The target is cytochrome c biogenesis protein from Oceanospirillaceae.

Target sequence: MMKHWLFTLLLSVLVSTQASALEVGEALPQDLHQELFGDADVVYVVDFFAQWCVSCRIELPEINQLFNQLKDNSQVRFVGVDVDEDVAVAEAFQRSLGLEFPIVNDTQGRVIGAFAPLGMPALYYVVNGQIKGRRLGAIPHIDDVIRSDIQQLGVSL

Starting nanobody, numbered sequentially along the chain: QVQLQESGGGLVQAGGSLRLSCAASAADFDKLYLGWYRQAPGKERAAAAAADPDGDTTAADSVKGRFTISRDNAKNTVYLQMNSLKPEDTAVYYCAAIGTGIGSKDYWGQGTQVTVSS

Folding the sequences together gives this model.
Amino acid sequence: MMKHWLFTLLLSVLVSTQASALEVGEALPQDLHQELFGDADVVYVVDFFAQWCVSCRIELPEINQLFNQLKDNSQVRFVGVDVDEDVAVAEAFQRSLGLEFPIVNDTQGRVIGAFAPLGMPALYYVVNGQIKGRRLGAIPHIDDVIRSDIQQLGVSL
Amino acid sequence: QVQLQESGGGLVQAGGSLRLSCAASAADFDKLYLGWYRQAPGKERAAAAAADPDGDTTAADSVKGRFTISRDNAKNTVYLQMNSLKPEDTAVYYCAAIGTGIGSKDYWGQGTQVTVSS
């Protein structure tokens, strides 16, 4: 009786602590870490966007310009996550903005479901499968903000 | 730093409405990213609605058109208006202030129970 009660309490405590899996300092699911963010000691700049996101249209050209400036920097990688459910809509939008950074077409919501941002635009910094920081909502001069943030994470610019 | 206290939960019949309130103790309330999360029995905590500092709002697809987040910066309070409630909306509802930037922290209230009876 006592041994079963103790095991039940431990399981309940573990379930309660999983409720904050998307906070800064939390680890991503292992499959997403290995599949999309697997390079060690690299700062991943992860940007969530969609065709219907008006503010994303303003920020994405600035992010794309920054990507082109930093594409030879081995300490940083850019990963776009397009959350449009229709791949034709997603690809047409990306082409219309001339986006050149790597993009995942998250048509089933697997990636955005793991991060669960409160709104769009949403940008995350991931290092060794852990969320190190985030930026939410429309930010003027997002490229300058990203530069400052990745420097705080140890990227030489 | 930020302290959050939810109120307004309770028992309601399906099709009914509730309004949740969250009082915040924060120096820069008008600059916070605010959200409502919920945790149903046996499920992970999930975002329901959010309001950025500029007053733009979003809602999860499962509650879009039924739940509305709003904020009153003069009262340091964020609200969740929940209409057309369904039994699947039964959960503990949490108010959150979501940190931004490098190394930032999230702040959570203690939660308020919402129970929707069929």

All structures and binding changes here are a computer model's predictions, and none has been measured.

Should G35P be made, recognition of the target is predicted to deteriorate. The binder's Gly35, in CDR1, only grazes the target's Leu118, and with proline the model cannot place the binder reliably. Proline restricts the backbone and removes its NH, so this may be more about the nanobody's fold than a lost contact. The starting design remains the reference.

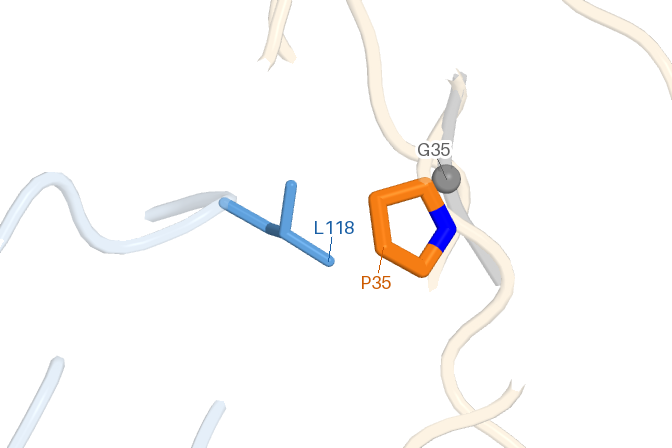
G35P overlaid on the reference pose near Leu118, with the old side chain in gray, the new one in orange and target residues in blue. Throughout, dashed lines are the polar contacts of just the one model drawn; some don't hold up in repeat predictions, and the text doesn't count them.

With I102D, the modelled complex forms far less readily. Ile102 in the binder's CDR3 rests against the target's Tyr125 and the helix residues Asp149, Gln152 and Leu153. The mutant has no dependable binding geometry, probably because it trades hydrophobic contact for a negative charge beside Asp149.

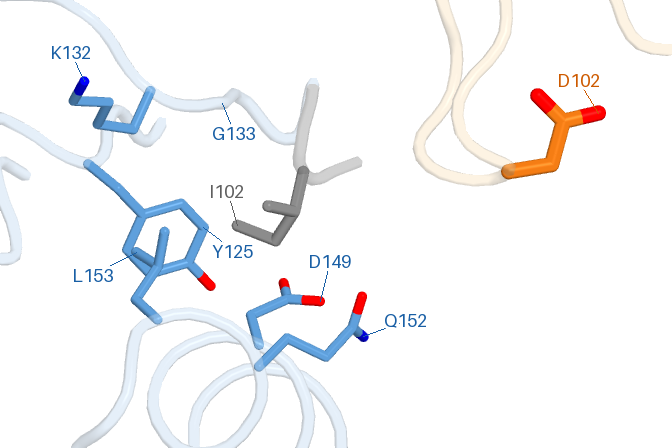
I102D overlaid on the reference pose, with target Tyr125, Asp149, Gln152 and Leu153.

Bottom line on T100W: much poorer predicted binding. The binder's Thr100, also in CDR3, lies against Leu136 on a target strand, and the tryptophan version finds no convincing fit. A large, rigid indole may be hard to accommodate where the loop runs so close to the target.

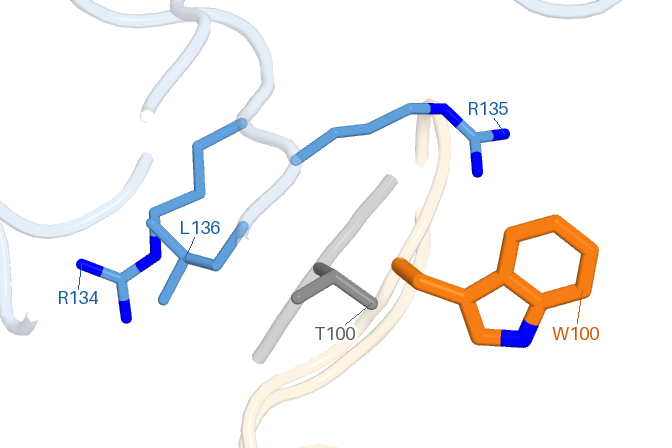
T100W beside target Arg134, Arg135 and Leu136.

For I98V/G99R/G103D, the computed change in binding is a decrease. All three swaps are in CDR3. Ile98 touches the target's Leu118, Arg134 and Leu136, Gly99 hydrogen-bonds through its backbone to Arg134, and Gly103 makes a main-chain hydrogen bond with the backbone of Lys132. The mutant's placement is uncertain. Charged side chains in place of glycines could disturb that pairing, but the blame cannot be assigned to one swap.

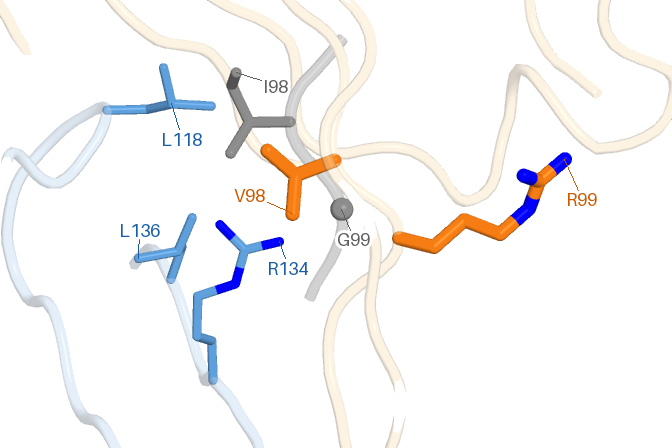
The I98V and G99R swaps with target Leu118, Arg134 and Leu136.

The short version for G101L: likely much worse binding. The binder's Gly101 pairs backbone to backbone with the target's Arg134, and the model loses track of the complex once leucine is there. My reading is that this pairing needs either the close approach or the backbone angles that glycine allows.

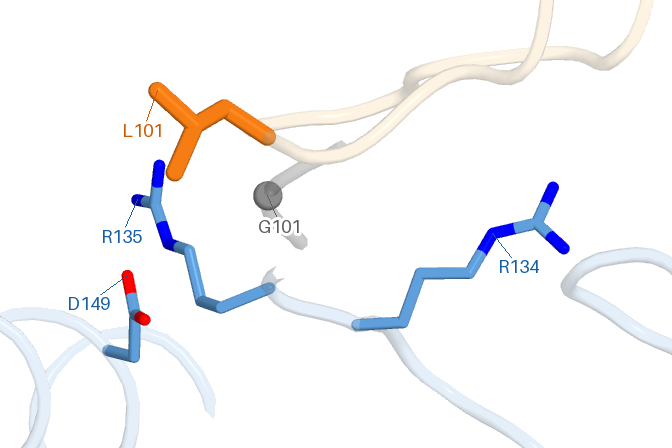
G101L overlaid on the reference pose near target Arg134, Arg135 and Asp149.

Should the binder carry I98V alone, its predicted affinity falls sharply. Valine is just one carbon shorter than the isoleucine that reaches the target's Leu118, Arg134 and Leu136, yet no trustworthy complex emerges. It may fill that space poorly or alter the base of CDR3. The contacts do not explain why this swap fares worse alone than in the earlier triple.

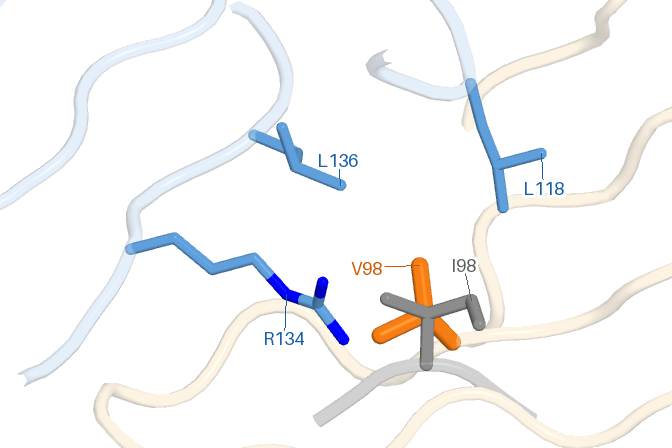
I98V among target Leu118, Arg134 and Leu136.

Make S104Y, and recognition of the target is expected to improve. Ser104 in CDR3 only brushes the target's Val24. Tyrosine lies against Glu23, Val24, Ile131, Gly133 and Arg134 and hydrogen-bonds to the backbone of Leu22, so a ring with a polar tip seems well suited to bridging the target's loop and strand.

Elsewhere, the binder's Ala47 picks up Leu118, and its Asp106 moves away from the target's Glu23, which may ease repulsion between the two acids. This mutant becomes the reference.

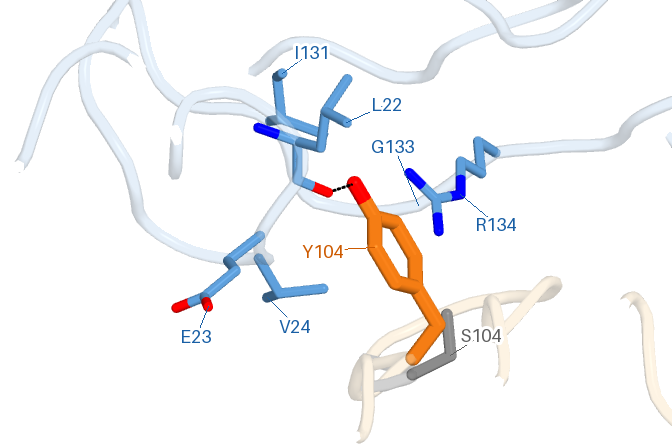
S104Y with target Leu22, Glu23, Val24, Ile131, Gly133 and Arg134.

Upon adding T58I/T100A/G101A, the complex is predicted to form much less readily. The binder's Thr58, in CDR2, hydrogen-bonds to the backbone of the target's Leu118, which an isoleucine side chain cannot do. Alanine at 100 offers Leu136 less surface, and alanine at 101 could crowd the backbone pairing with Arg134. The model settles on no clear arrangement, and any of these could be responsible.

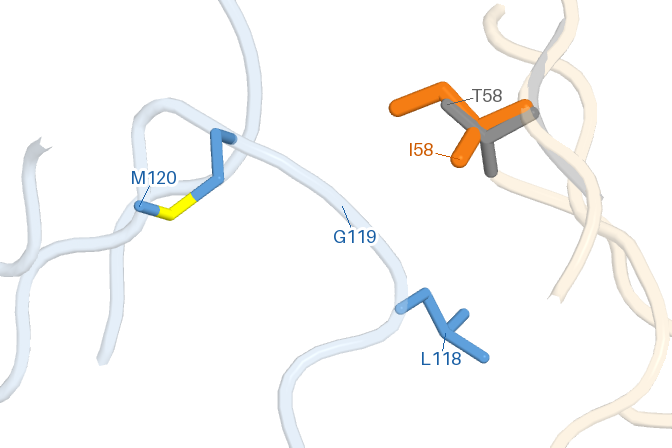
T58I overlaid on the reference pose beside target Leu118, Gly119 and Met120.

The bottom line for G99S/G103D/Y104W is far poorer computed binding. The binder gives up the glycines whose backbones bond to the target's Arg134 and Lys132, along with the tyrosine that bonds to Leu22. Tryptophan is still aromatic, but it is wider and lacks the hydroxyl. With no credible complex to inspect, the effects cannot be separated.

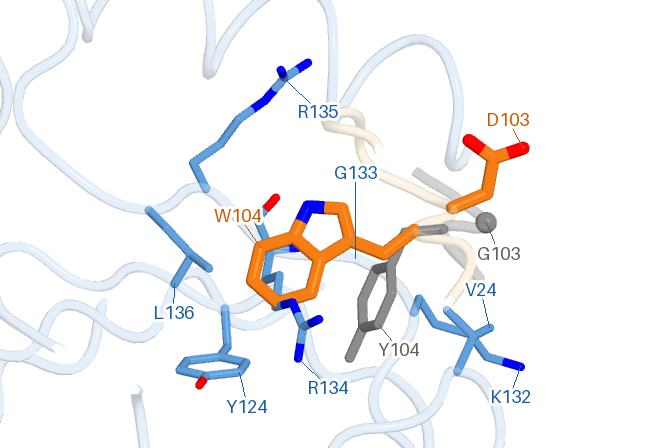
Y104W and G103D overlaid on the reference pose, with target Val24 and the strand from Lys132 to Leu136.

The predicted effect of T100R is a large decrease in binding. Threonine's contact with the target's Leu136 gives way to an unresolved interface. Arginine brings a long, positive side chain close to the target's Arg134 and Arg135, so repulsion is plausible. Given the tryptophan result, size may matter too.

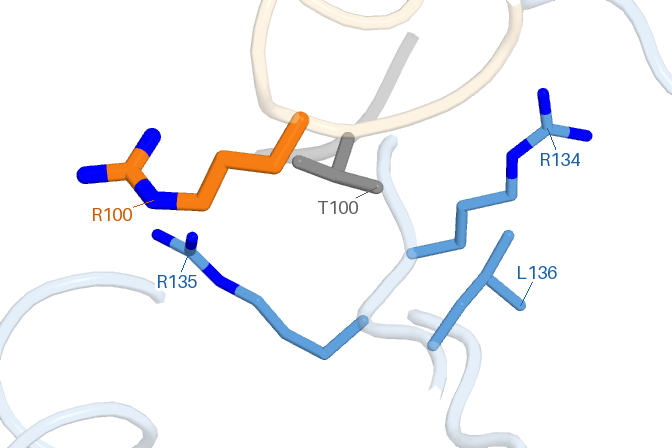
T100R overlaid on the reference pose by target Arg134, Arg135 and Leu136.

In short, Y104D likely binds much worse. The binder loses the ring that spans the target's Glu23, Val24, Ile131, Gly133 and Arg134, and the prediction no longer fixes its position. Aspartate is probably too short to reach the Leu22 backbone, and it puts a negative charge near Glu23. The reference keeps Tyr104.

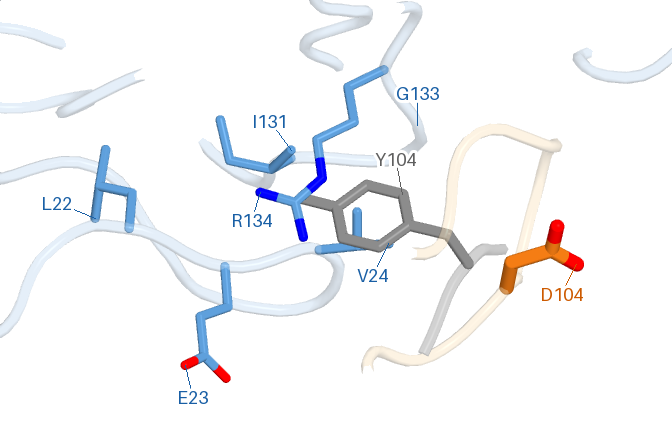
Y104D with target Leu22, Glu23, Val24, Ile131 and Arg134.

If the binder carries T58V/G101S/G103D, its modelled affinity drops steeply. Valine has threonine's shape without the hydroxyl for bonding to the target's Leu118 backbone, while the other swaps replace the glycines paired with Arg134 and Lys132. Again the docking is inconclusive. Every mutant so far that alters Gly101 or Gly103 has lost ground, although only position 101 has been changed alone.

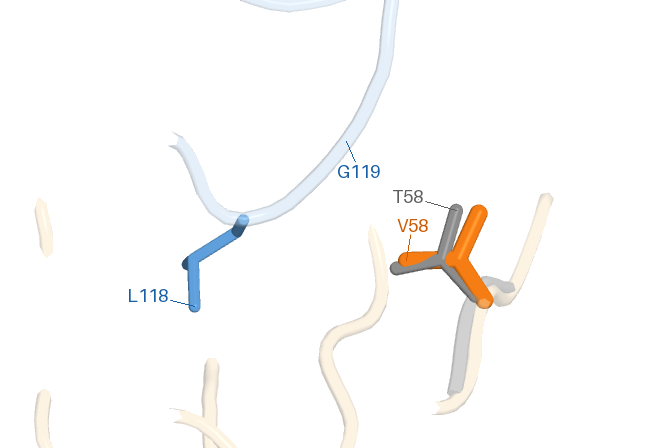
T58V overlaid on the reference pose next to target Leu118 and Gly119.

Should T58Y/I98P/T100Q be made, recognition is predicted to improve. Tyr58 gives up threonine's hydrogen bond to the target's Leu118 backbone and instead leans on Leu118 and Gly119, so that bond is evidently dispensable here. Ile98 touches only Leu118 in the reference, whereas Pro98 reaches Leu136 too. Gln100 keeps the Leu136 contact, adds Arg135 and hydrogen-bonds to the Leu136 backbone. The binder's Tyr33 also gains Gly137.

Proline may brace CDR3 in a way valine cannot, and glutamine is slim and neutral enough to lie plausibly along the strand. No swap can claim the gain alone, and all three join Tyr104 in the new reference.

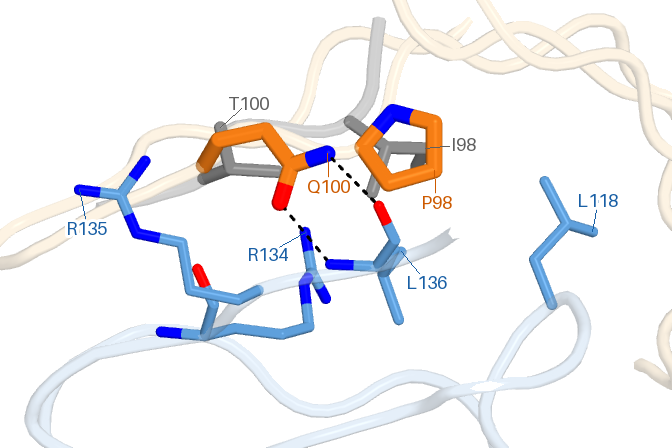
The T100Q and I98P swaps with target Leu118, Arg134, Arg135 and Leu136.

With Y33E, the computed complex forms far less readily. Tyr33 in the binder's CDR1 covers the target's Leu118, Leu136 and Gly137. Glutamate holds no lasting contact with the target, and the binder settles in a different position. A carboxylate is presumably a poor substitute for an aromatic ring against those leucines.

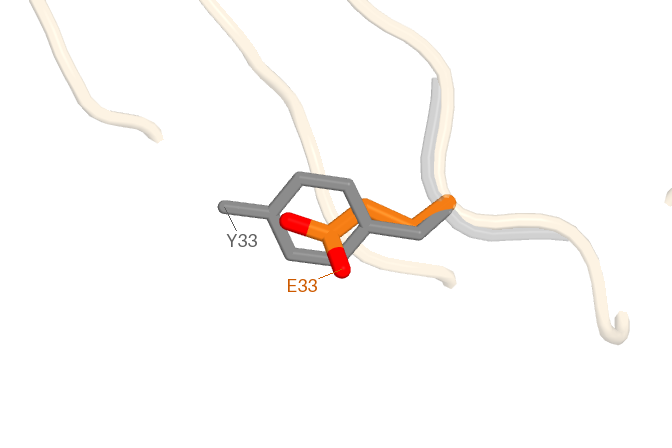
Y33E with the previous binder overlaid on the new pose, where no target residue is near enough to draw.

Bottom line on Q100V: poorer predicted binding. The binder's Val100 still touches the target's Arg135 and Leu136, but the hydrogen bond to the Leu136 backbone is gone. That suggests glutamine's amide contributes something hydrophobic contact alone does not supply.

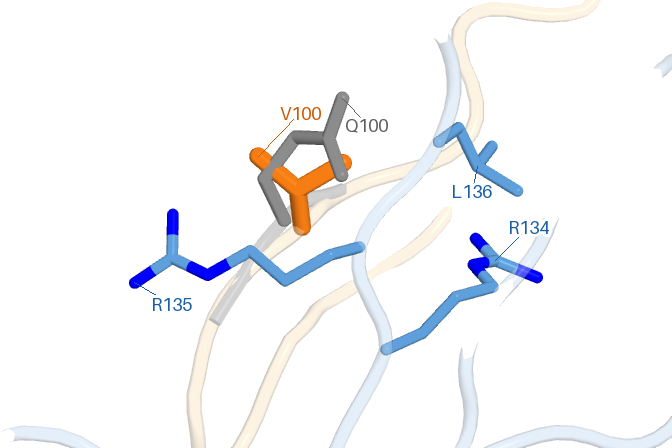
Q100V against target Arg134, Arg135 and Leu136.

For D106F, the expected change in binding is a large decrease. Asp106 in the binder's CDR3 forms a salt bridge with the target's Arg134. Phenylalanine cannot replace it, and the model offers no well-defined complex. Losing the charge pair is the likeliest cause, though the ring's bulk may add to it.

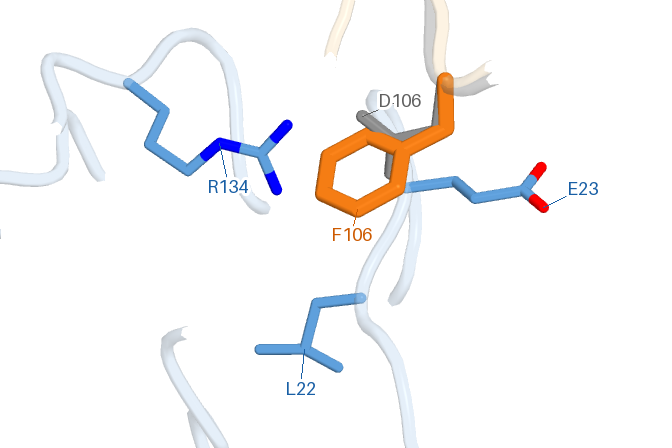
D106F overlaid on the reference pose near target Leu22, Glu23 and Arg134.

The short version for Q100Y: likely much worse binding. The binder's Tyr100 only skims the target's Arg134 and Arg135, losing both the Leu136 contact and the hydrogen bond to its backbone. Together with tryptophan and arginine, this points to a position that tolerates large side chains badly, and Gln100 stays.

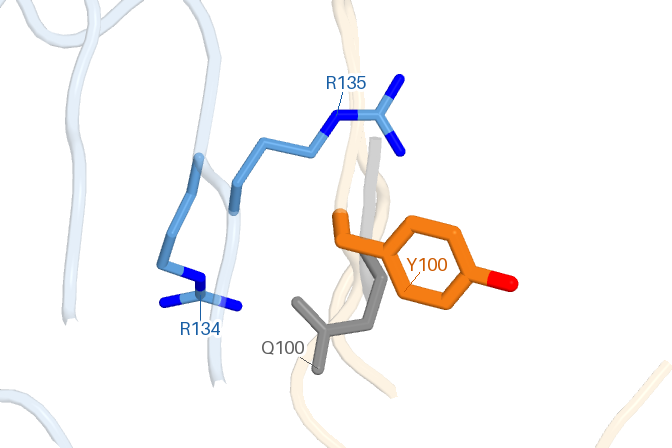
Q100Y with the previous binder overlaid on the new pose, near target Arg134 and Arg135.

Should the binder carry I102V, its predicted affinity rises substantially. Valine touches the same target residues as isoleucine: Tyr125, Asp149, Gln152 and Leu153. The differences appear elsewhere. The binder's Tyr33 gains a hydrogen bond to the Leu118 backbone while losing Gly137, and framework residues Tyr37 and Arg45 now meet Leu22. The bond between Gly103 and Lys132 disappears, as does the one between Tyr104 and Leu22.

A smaller side chain that stays hydrophobic, unlike aspartate, may let the whole nanobody seat better, though the contacts do not fully account for so large a gain. This swap is kept.

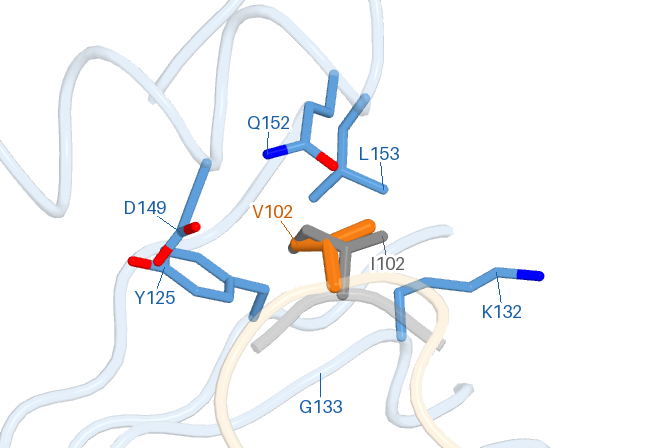
I102V with target Tyr125, Asp149, Gln152 and Leu153.

The best design overall carries T58Y/I98P/T100Q/I102V/S104Y. It is predicted to bind far better than the starting nanobody, and its interface is modelled with confidence.

Final sequence: QVQLQESGGGLVQAGGSLRLSCAASAADFDKLYLGWYRQAPGKERAAAAAADPDGDTYAADSVKGRFTISRDNAKNTVYLQMNSLKPEDTAVYYCAAPGQGVGYKDYWGQGTQVTVSS

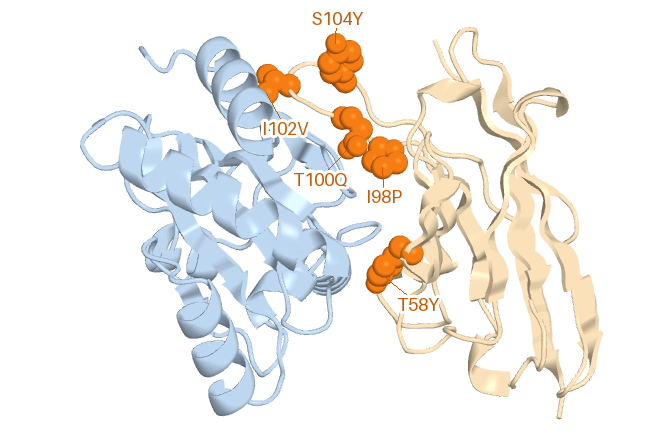
The whole final complex, with the target in pale blue, the binder in pale orange and side chains that differ from the start as orange spheres.

The predictions favor a binder that lays CDR3 along the target strand from Arg134 to Leu136. That means glycines at binder positions 99 and 101 for backbone bonds to Arg134, glutamine at 100 to reach the Leu136 backbone, and aspartate at 106 for the salt bridge to Arg134. Position 102 does best with a small hydrophobic side chain against Tyr125 and the neighboring helix.

Around the target's Leu118 and Leu136, they favor aromatic and nonpolar cover, supplied by the binder's Tyr33, Tyr37, Ala47, Ala50 and Pro98, with Tyr58 over Gly119. Pro98 and Tyr58 are supported only as a package with Gln100. The framework also engages the target's N-terminal loop, with Glu44 at Ala19 and Ser20, Arg45 at Leu22, and Trp108 at Leu22 and Glu23, although none of those three binder positions was varied. Tyrosine is the favored residue at 104, with the caveat that its earlier contacts are not evident in the final complex.

They disfavor acidic side chains at binder positions 33, 102 and 104, large ones at 100, leucine at 101, valine at 98, proline at 35 and phenylalanine in place of Asp106. Replacing Gly99 or Gly103 also looks risky, though that evidence comes only from combined swaps.